The binder covers one face of a beta sheet on its target, a PB1 domain-containing protein from flowering plants (Mesangiospermae). This surface offers an exposed strand edge and a small hydrophobic patch bordered by lysines and arginines. The 63-residue minibinder pairs its first strand with that edge and lays its third helix across the sheet.

Target sequence: MVSETQSNTSEAIKFLCSYGGIIHPRSTDGKLRYVGGITRVLSVDRSISFTELIVKLDEFCGYSVTLRCQLPNGDLDTLISIKSDEDLTNIIAVYDEAALMSKSAPSKIRAILSPPKSLNQISPNTSTVNLSSSKSSGSCSPVST

Starting binder: PPYLTIIVEGGMSAKDQAFFNRLMNKYLYGGMTRKELEKEIKKYRKFFKRYELYDIVEAYIDN

Structure prediction before any mutation:
Amino acid sequence: MVSETQSNTSEAIKFLCSYGGIIHPRSTDGKLRYVGGITRVLSVDRSISFTELIVKLDEFCGYSVTLRCQLPNGDLDTLISIKSDEDLTNIIAVYDEAALMSKSAPSKIRAILSPPKSLNQISPNTSTVNLSSSKSSGSCSPVST
Amino acid sequence: PPYLTIIVEGGMSAKDQAFFNRLMNKYLYGGMTRKELEKEIKKYRKFFKRYELYDIVEAYIDN
Repeated sequence: MVSETQSNTSEAIKFLCSYGGIIHPRSTDGKLRYVGGITRVLSVDRSISFTELIVKLDEFCGYSVTLRCQLPNGDLDTLISIKSDEDLTNIIAVYDEAALMSKSAPSKIRAILSPPKSLNQISPNTSTVNLSSSKSSGSCSPVST
Repeated sequence: PPYLTIIVEGGMSAKDQAFFNRLMNKYLYGGMTRKELEKEIKKYRKFFKRYELYDIVEAYIDN
């Protein structure tokens, strides 16, 4: 049996992608989890470029997104931004190393997708309260020493 | 409260996705204990292995 055809038949990598929801602490222990929205599994070739990956993620969401990933055994409050081929290669390597340490198949890369929108438009104009705390002193008190 | 919606690409039927989502939502919001969830996963282990669902479960049941 000759199996020289294509060594990447087992070279798929999977992302567990969430969008449209929020990151919220659990009431029992305060640990963060993704609530609501949609969570999807995306399978791609391990050789995928960052640009190709973002195109696929944009297509899944129906709008432009930014990509942040959780480290293996990490928490949702310490997400890593993925903005380049180097970032993508690094996160894949971290997941591969974690799988070797646990003698298992690599876990799906946990990904949070967000629109690249700036912060909400919040009016920066806060009302300033005028303080009228001064009194003309006729002074029945000594000046402090 | 919103339910968890998980879509597993790669051949999971709508029926199978509904089953998995119902089970996870029972655990997350429906009062199923972690021990009860583990029993159900063991009962359906061929299903969980076939669709590679164990790491998805671990993303939601962290200690």

All structures and outcomes here are computed, not measured. Each step mutates the working design, the best binder so far, and is compared with it.

## Step 1: Asp55 and Asp62

Is a variant with Asp55 to Ala and Asp62 to Trp worth synthesizing for tighter binding?

Result: No, it is predicted to bind far worse. Binder Asp55 and Asp62 form salt bridges with target Lys108 and Lys31, respectively, and the variant has no reliable placement. Removing acids that face a basic surface is a plausible cause, though neither mutation is tested alone.

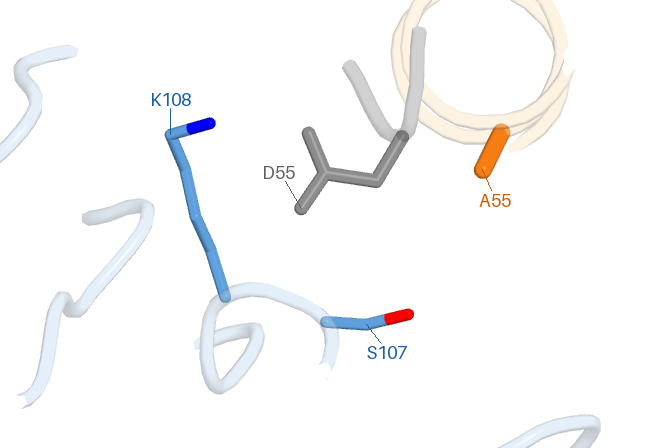
Asp55 to Ala, overlaid on the earlier pose near target Ser107 and Lys108, with the old side chain gray, the new one orange and target residues blue. In every panel, a dashed line is a polar contact in that particular model; only those that persist from model to model count as bonds in the text.

## Step 2: Ile7

How does Ile7 to Leu affect recognition of the target?

Result: Predicted recognition is essentially the same. Either strand residue rests against target Ile38 and Arg40. Backbone pairing with target Thr39 persists, while that with Val41 is lost at no apparent cost.

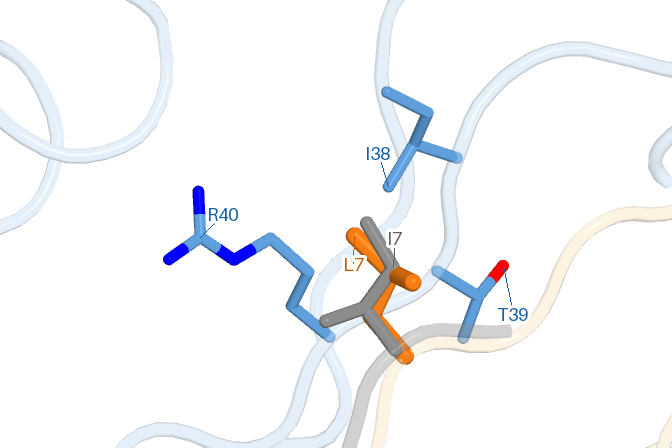
Ile7 to Leu, with the old binder overlaid on the new pose, beside target Ile38, Thr39 and Arg40.

## Step 3: Tyr3

Does Tyr3 to Leu tend to improve or spoil binding?

Result: It seems to do neither in the prediction. This loop position only grazes target Gly36 before, and Gly36 and Gly37 afterward. A salt bridge appears between binder Asp62 and target Arg26 without evident benefit.

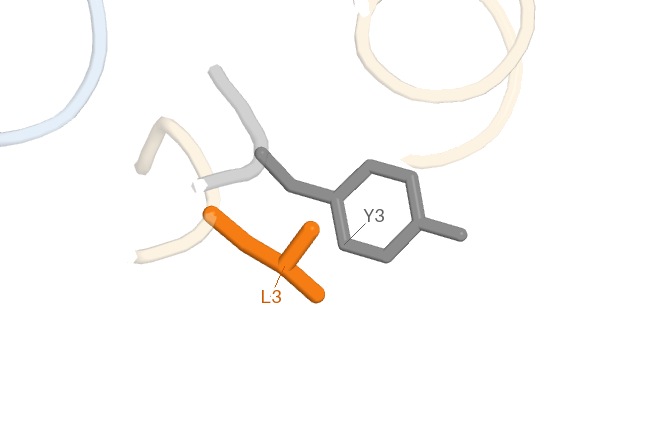
Tyr3 to Leu, with no target residue close enough to draw.

## Step 4: Ile7 and Ala59

If we introduce Ile7 to Trp and Ala59 to Tyr, should the binder improve?

Result: No meaningful change is expected. Trp7 keeps the strand pairing and contact with target Arg40 but gives up Ile38. On the third helix, Tyr59 leans on target Arg110, where alanine only brushes target Leu16. A loss and a gain may cancel, or both may be small.

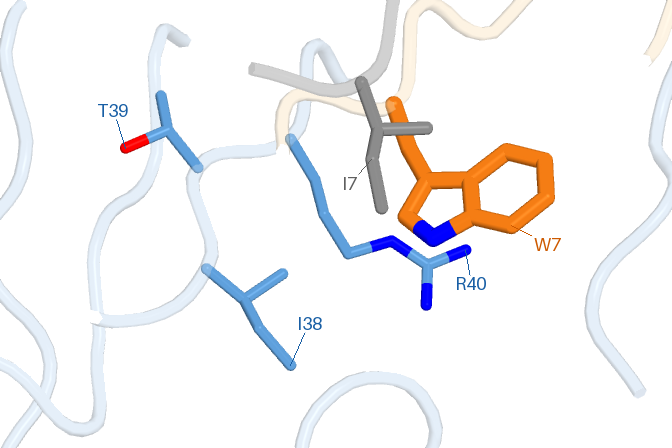
Ile7 to Trp beside target Ile38, Thr39 and Arg40.

## Step 5: Asn63

How does Asn63 to Tyr look for binding?

Result: Unremarkable, with predicted binding unchanged. The terminal asparagine skims target Arg26 and Lys31, and tyrosine finds no lasting partner. Binder Asp62 gains a salt bridge to target Arg33, with no overall advantage.

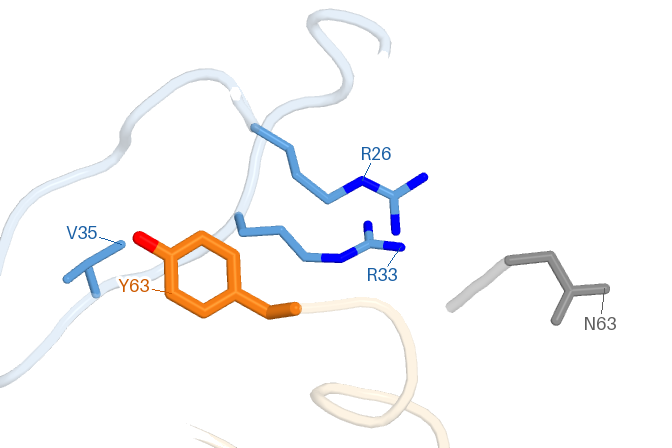
Asn63 to Tyr, with the old binder overlaid on the new pose, near target Arg26, Arg33 and Val35.

## Step 6: Thr5 and Ile7

Would one anticipate weaker binding with Thr5 to Ser and Ile7 to Tyr?

Result: No, comparable binding is predicted. Both strand residues keep their backbone hydrogen bonds, and Tyr7 covers target Ile38 and Arg40 as isoleucine does. Binder Asp62 also pairs with target Arg26. The strand probably tolerates these mutations because it attaches mainly through its backbone.

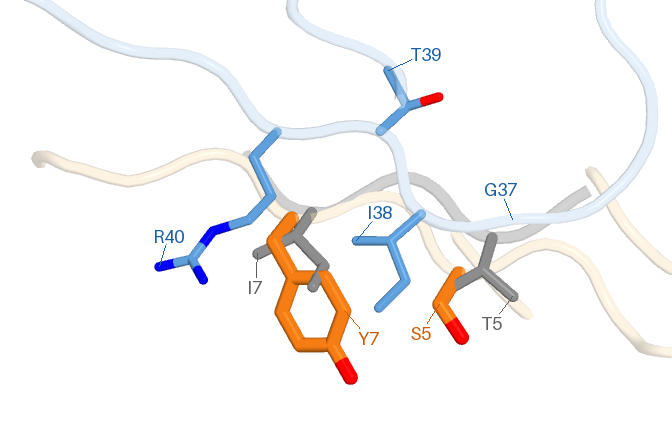
Thr5 to Ser and Ile7 to Tyr along target Gly37 through Arg40.

## Step 7: Ala59 and Asn63

Is the Ala59 to Tyr, Asn63 to Gln variant worth making if the goal is tighter binding?

Result: Yes, predicted binding is far better, and this becomes the working design. Where alanine hardly reaches target Leu16, Tyr59 nestles against Leu16, Gln70 and Arg110 and hydrogen bonds to Gln70. Gln63 has no stable contact. The ring plausibly fills empty space, but Tyr59 brings no net gain alongside Trp7 in step 4, so credit stays with the pair.

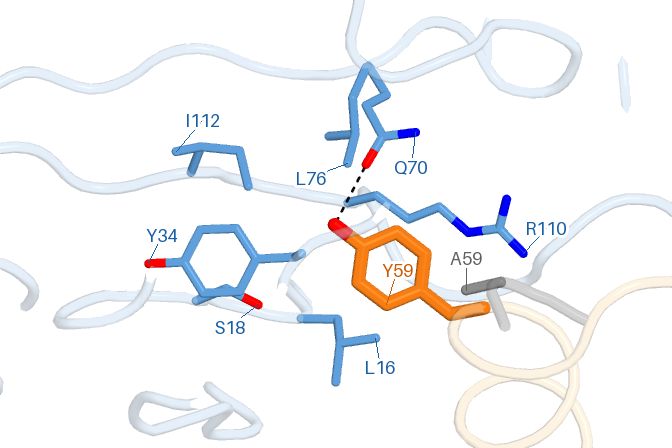
Ala59 to Tyr among target residues including Leu16, Ser18, Gln70 and Arg110.

## Step 8: Tyr29

What does Tyr29 to Val do to recognition?

Result: Predicted recognition suffers badly. From the first helix, Tyr29 lies against target Val35 and hydrogen bonds to the backbone of target Gly36. Valine, apparently too short, does neither, and binder Pro2 also loses its hold on Val35.

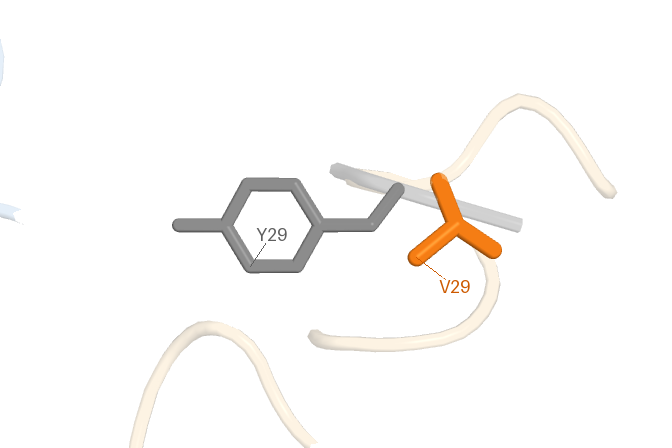
Tyr29 to Val, with the old binder overlaid on the new pose and no target residue near enough to draw.

## Step 9: Ile6 and Glu58

Would Ile6 to Trp with Glu58 to Leu improve or spoil binding?

Result: The pair is predicted to spoil it severely. Trp6 turns a glancing contact with target Thr39 into a backbone hydrogen bond, and Leu58 loses a faint contact with target Arg110. The binder shifts: its Thr5 unpairs from target Gly37 and Thr39, and its Pro2 leaves target Val35. New contacts with target Arg26, Arg40 and Arg110 apparently cannot offset the disturbed strand pairing.

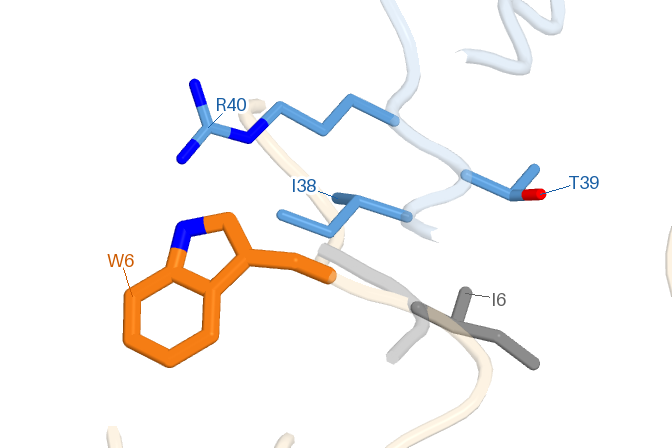
Ile6 to Trp beside target Ile38, Thr39 and Arg40.

## Step 10: Glu58

Should we expect Glu58 to Ala to improve the binder?

Result: No, expect little change. This helix glutamate only brushes target Arg110, and alanine makes no steady contact, so there seems little to lose.

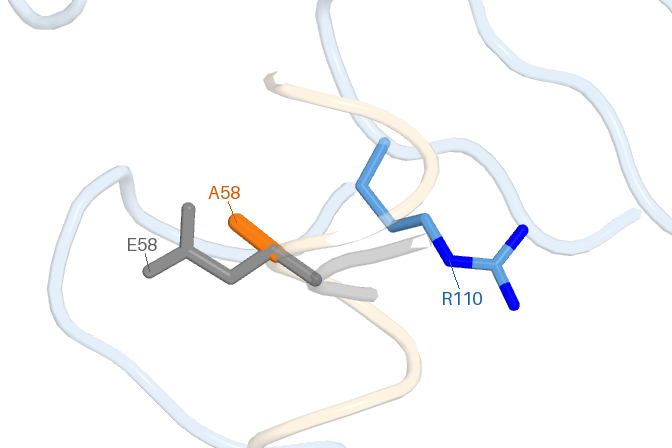
Glu58 to Ala near target Arg110.

## Step 11: Asp55 and Tyr59

How do Asp55 to Ala and Tyr59 to Glu look for binding?

Result: Poor; predicted binding falls sharply, and no dependable pose emerges. The mutations remove both the acid that engages target Ser107 and Lys108 and the ring that sits against target Leu16, Gln70 and Arg110. Ala55 also features in step 1, which casts suspicion on it without isolating it.

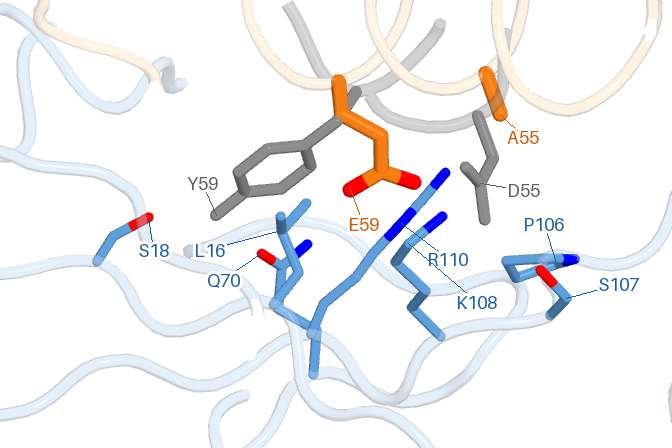
Asp55 to Ala and Tyr59 to Glu, overlaid on the earlier pose near target Leu16, Gln70, Lys108 and Arg110.

## Step 12: Tyr60

Would one anticipate the Tyr60 to Phe variant binding less well than the working design?

Result: No, better binding is predicted, and the mutation is kept. The ring on the third helix stays against target Thr39 but loses its hydrogen bond to it. Perhaps that bond does not repay the cost of stripping water from the hydroxyl; the contacts alone do not explain the gain.

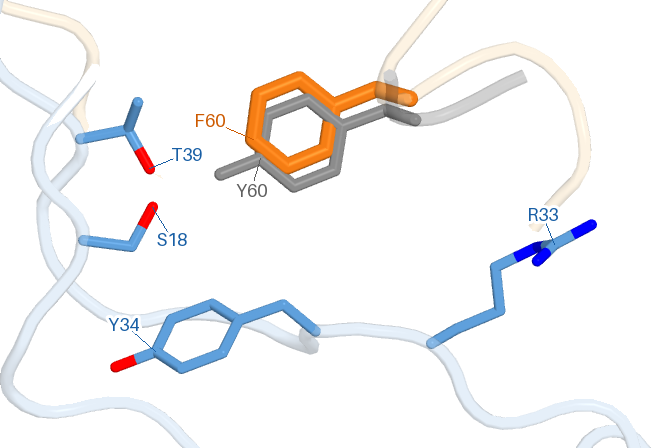
Tyr60 to Phe near target Ser18, Arg33, Tyr34 and Thr39.

## Step 13: Leu4 and Glu58

For tighter binding, is Leu4 to Thr with Glu58 to Gln worth synthesizing?

Result: Likely so; predicted binding improves, and both mutations join the working design. In the opening loop, Thr4 replaces leucine's loose contacts with a hydrogen bond to the backbone of target Gly36, while Gln58 just reaches target Arg110. Binder Tyr59 trades target Gln70 for a hydrogen bond to Ser18, and binder Asp62 gains a salt bridge with Arg110. A small polar residue plausibly suits exposed backbone, but either mutation could be responsible.

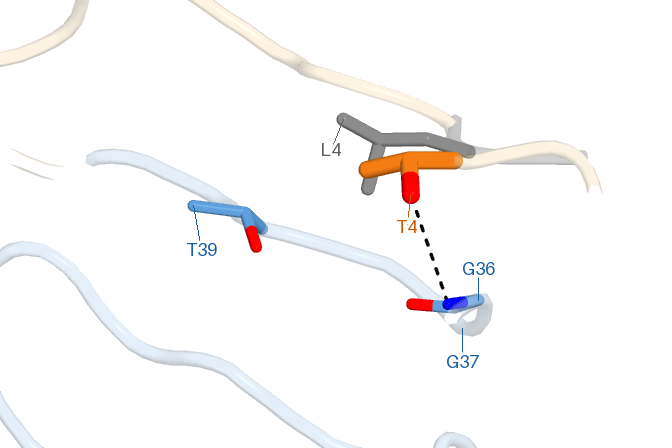
Leu4 to Thr beside target Gly36, Gly37 and Thr39.

## Step 14: Glu52 and Gln58

How well is the target recognized after Glu52 to Asn and Gln58 to Phe?

Result: Recognition is predicted to suffer. Loop residue Glu52 has a salt bridge with target Lys14 and a backbone hydrogen bond to target Lys108, whereas neutral Asn52 merely grazes both. Phe58 finds no steady partner, and the links from binder Tyr59 and Asp62 to target Ser18 and Arg110 disappear. Lost charge pairing may contribute.

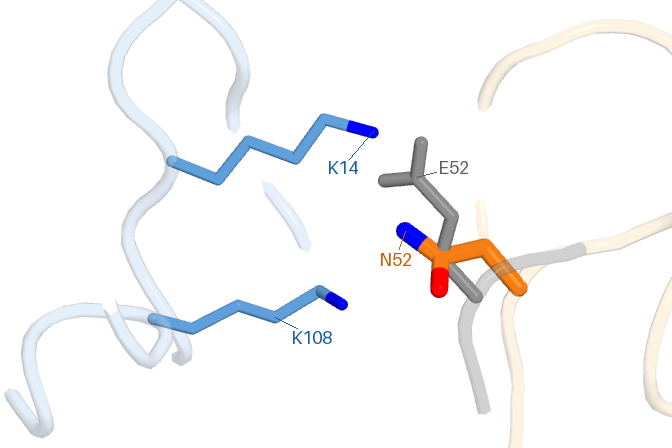
Glu52 to Asn near target Lys14 and Lys108.

## Step 15: Tyr59

Does Tyr59 to Phe tend to help or harm binding?

Result: Neither, according to the prediction. Phenylalanine stays against target Leu16 and Arg110 while losing contact with Thr39 and the hydrogen bond to Ser18. Binder Gln63 also drops its backbone bond to target Arg26. The ring seems to matter more than its hydroxyl, though the working design retains Tyr59.

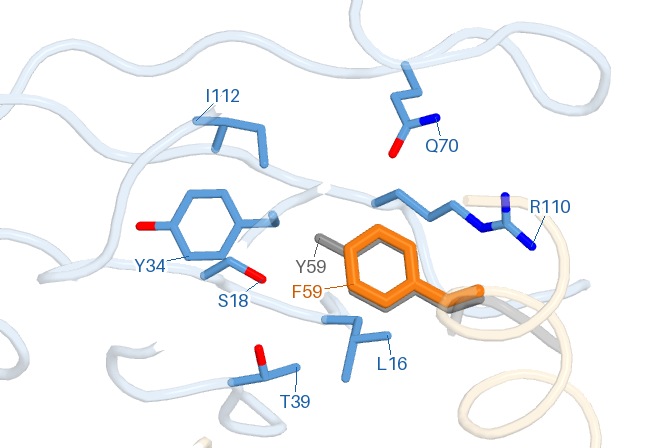
Tyr59 to Phe near target Leu16, Ser18, Thr39 and Arg110.

## Step 16: Tyr29 and Tyr59

If we combine Tyr29 to Phe with Tyr59 to Phe, should we expect improvement?

Result: No, expect a decline. Phe59 behaves as before, while Phe29 keeps contact with target Val35 but cannot hydrogen bond to Gly36. Since Phe59 alone is neutral, the missing hydroxyl at binder position 29 is the likelier cause, despite added contact between binder Thr4 and target Gly36.

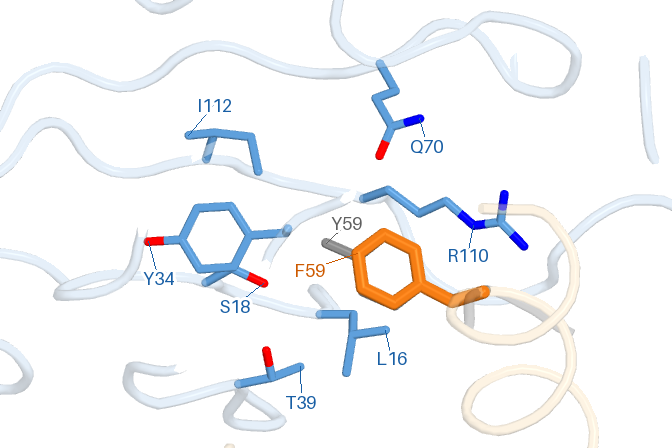
Tyr59 to Phe among target residues including Leu16, Ser18, Tyr34 and Arg110.

## Step 17: Asp55 and Tyr59

How does Asp55 to Tyr with Tyr59 to Leu look?

Result: Poor, with a large drop in predicted binding. Tyr55 spreads over target Leu16, Val41 and Lys108 but forfeits the salt bridge and hydrogen bond to Lys108. Leu59 keeps target Leu16 and Arg110 while losing Ser18 and Thr39, and binder Asp62 loses its bridge to Arg110. Extra hydrophobic contact apparently cannot replace the polar links, though losing the ring at binder position 59 may also count.

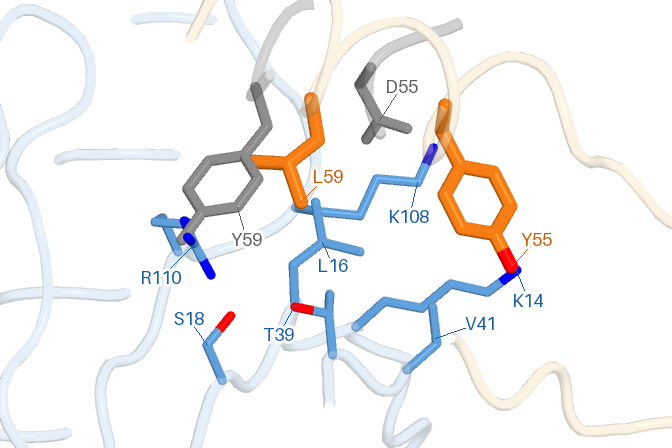
Asp55 to Tyr and Tyr59 to Leu near target Leu16, Val41, Lys108 and Arg110.

## Step 18: Val8 and Glu9

Would one anticipate weaker binding from Val8 to Leu and Glu9 to Asn?

Result: Yes, weaker binding is predicted. In the loop after the binder's strand, position 8 skims target Val41 either way. Asn9 exchanges glutamate's salt bridge with target Arg40 for a light touch on Val41, and binder Gln63 loses its backbone bond to target Arg26. The missing charge is a plausible cause, though it is not isolated.

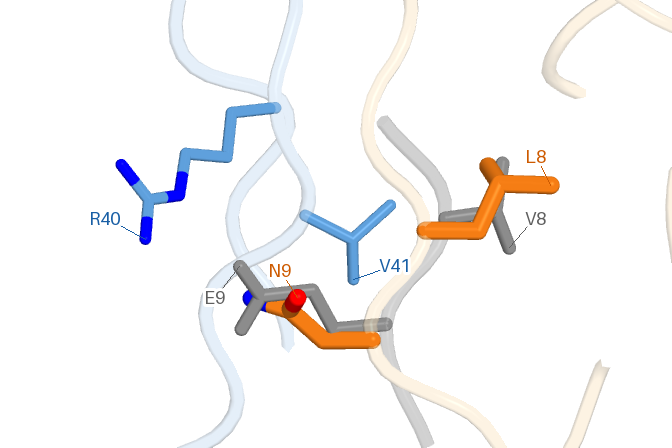
Val8 to Leu and Glu9 to Asn beside target Arg40 and Val41.

## What does this target want from a binder?

The best design is the one from step 13, predicted to bind far better than the start, with a confidently modelled interface. It carries Leu4 to Thr, Glu58 to Gln, Ala59 to Tyr, Tyr60 to Phe and Asn63 to Gln.

Final binder: PPYTTIIVEGGMSAKDQAFFNRLMNKYLYGGMTRKELEKEIKKYRKFFKRYELYDIVQYFIDQ

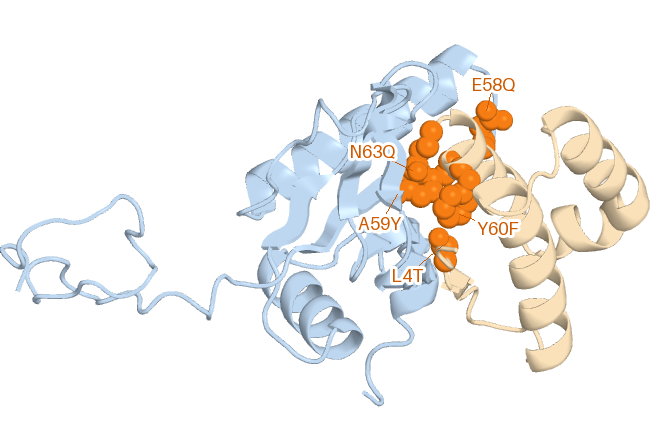
The final complex, with the target pale blue, the binder pale orange and side chains that differ from the start as orange spheres.

The predictions favor a strand that pairs through binder positions 5 and 7 with the backbone of target Gly37, Thr39 and Val41, with some freedom in those side chains. Nearby, they favor hydrogen bonds to the backbone of target Gly36, from binder Tyr29 and possibly Thr4. On the binder's third helix, they favor an aromatic ring at 59 against target Leu16 and Arg110, and phenylalanine over tyrosine at 60. Binder Ile56, never mutated, adds hydrophobic contact.

Around this core, the favored designs keep binder Glu9, Glu52, Asp55 and Asp62, which in the final model pair with target Arg40, Lys14, Lys108 and Arg110, respectively. Every variant lacking one of these acids fares worse, though each also carries a second mutation. The predictions argue against neutralizing those acids, trimming binder Tyr29, or making mutations that displace the paired strand.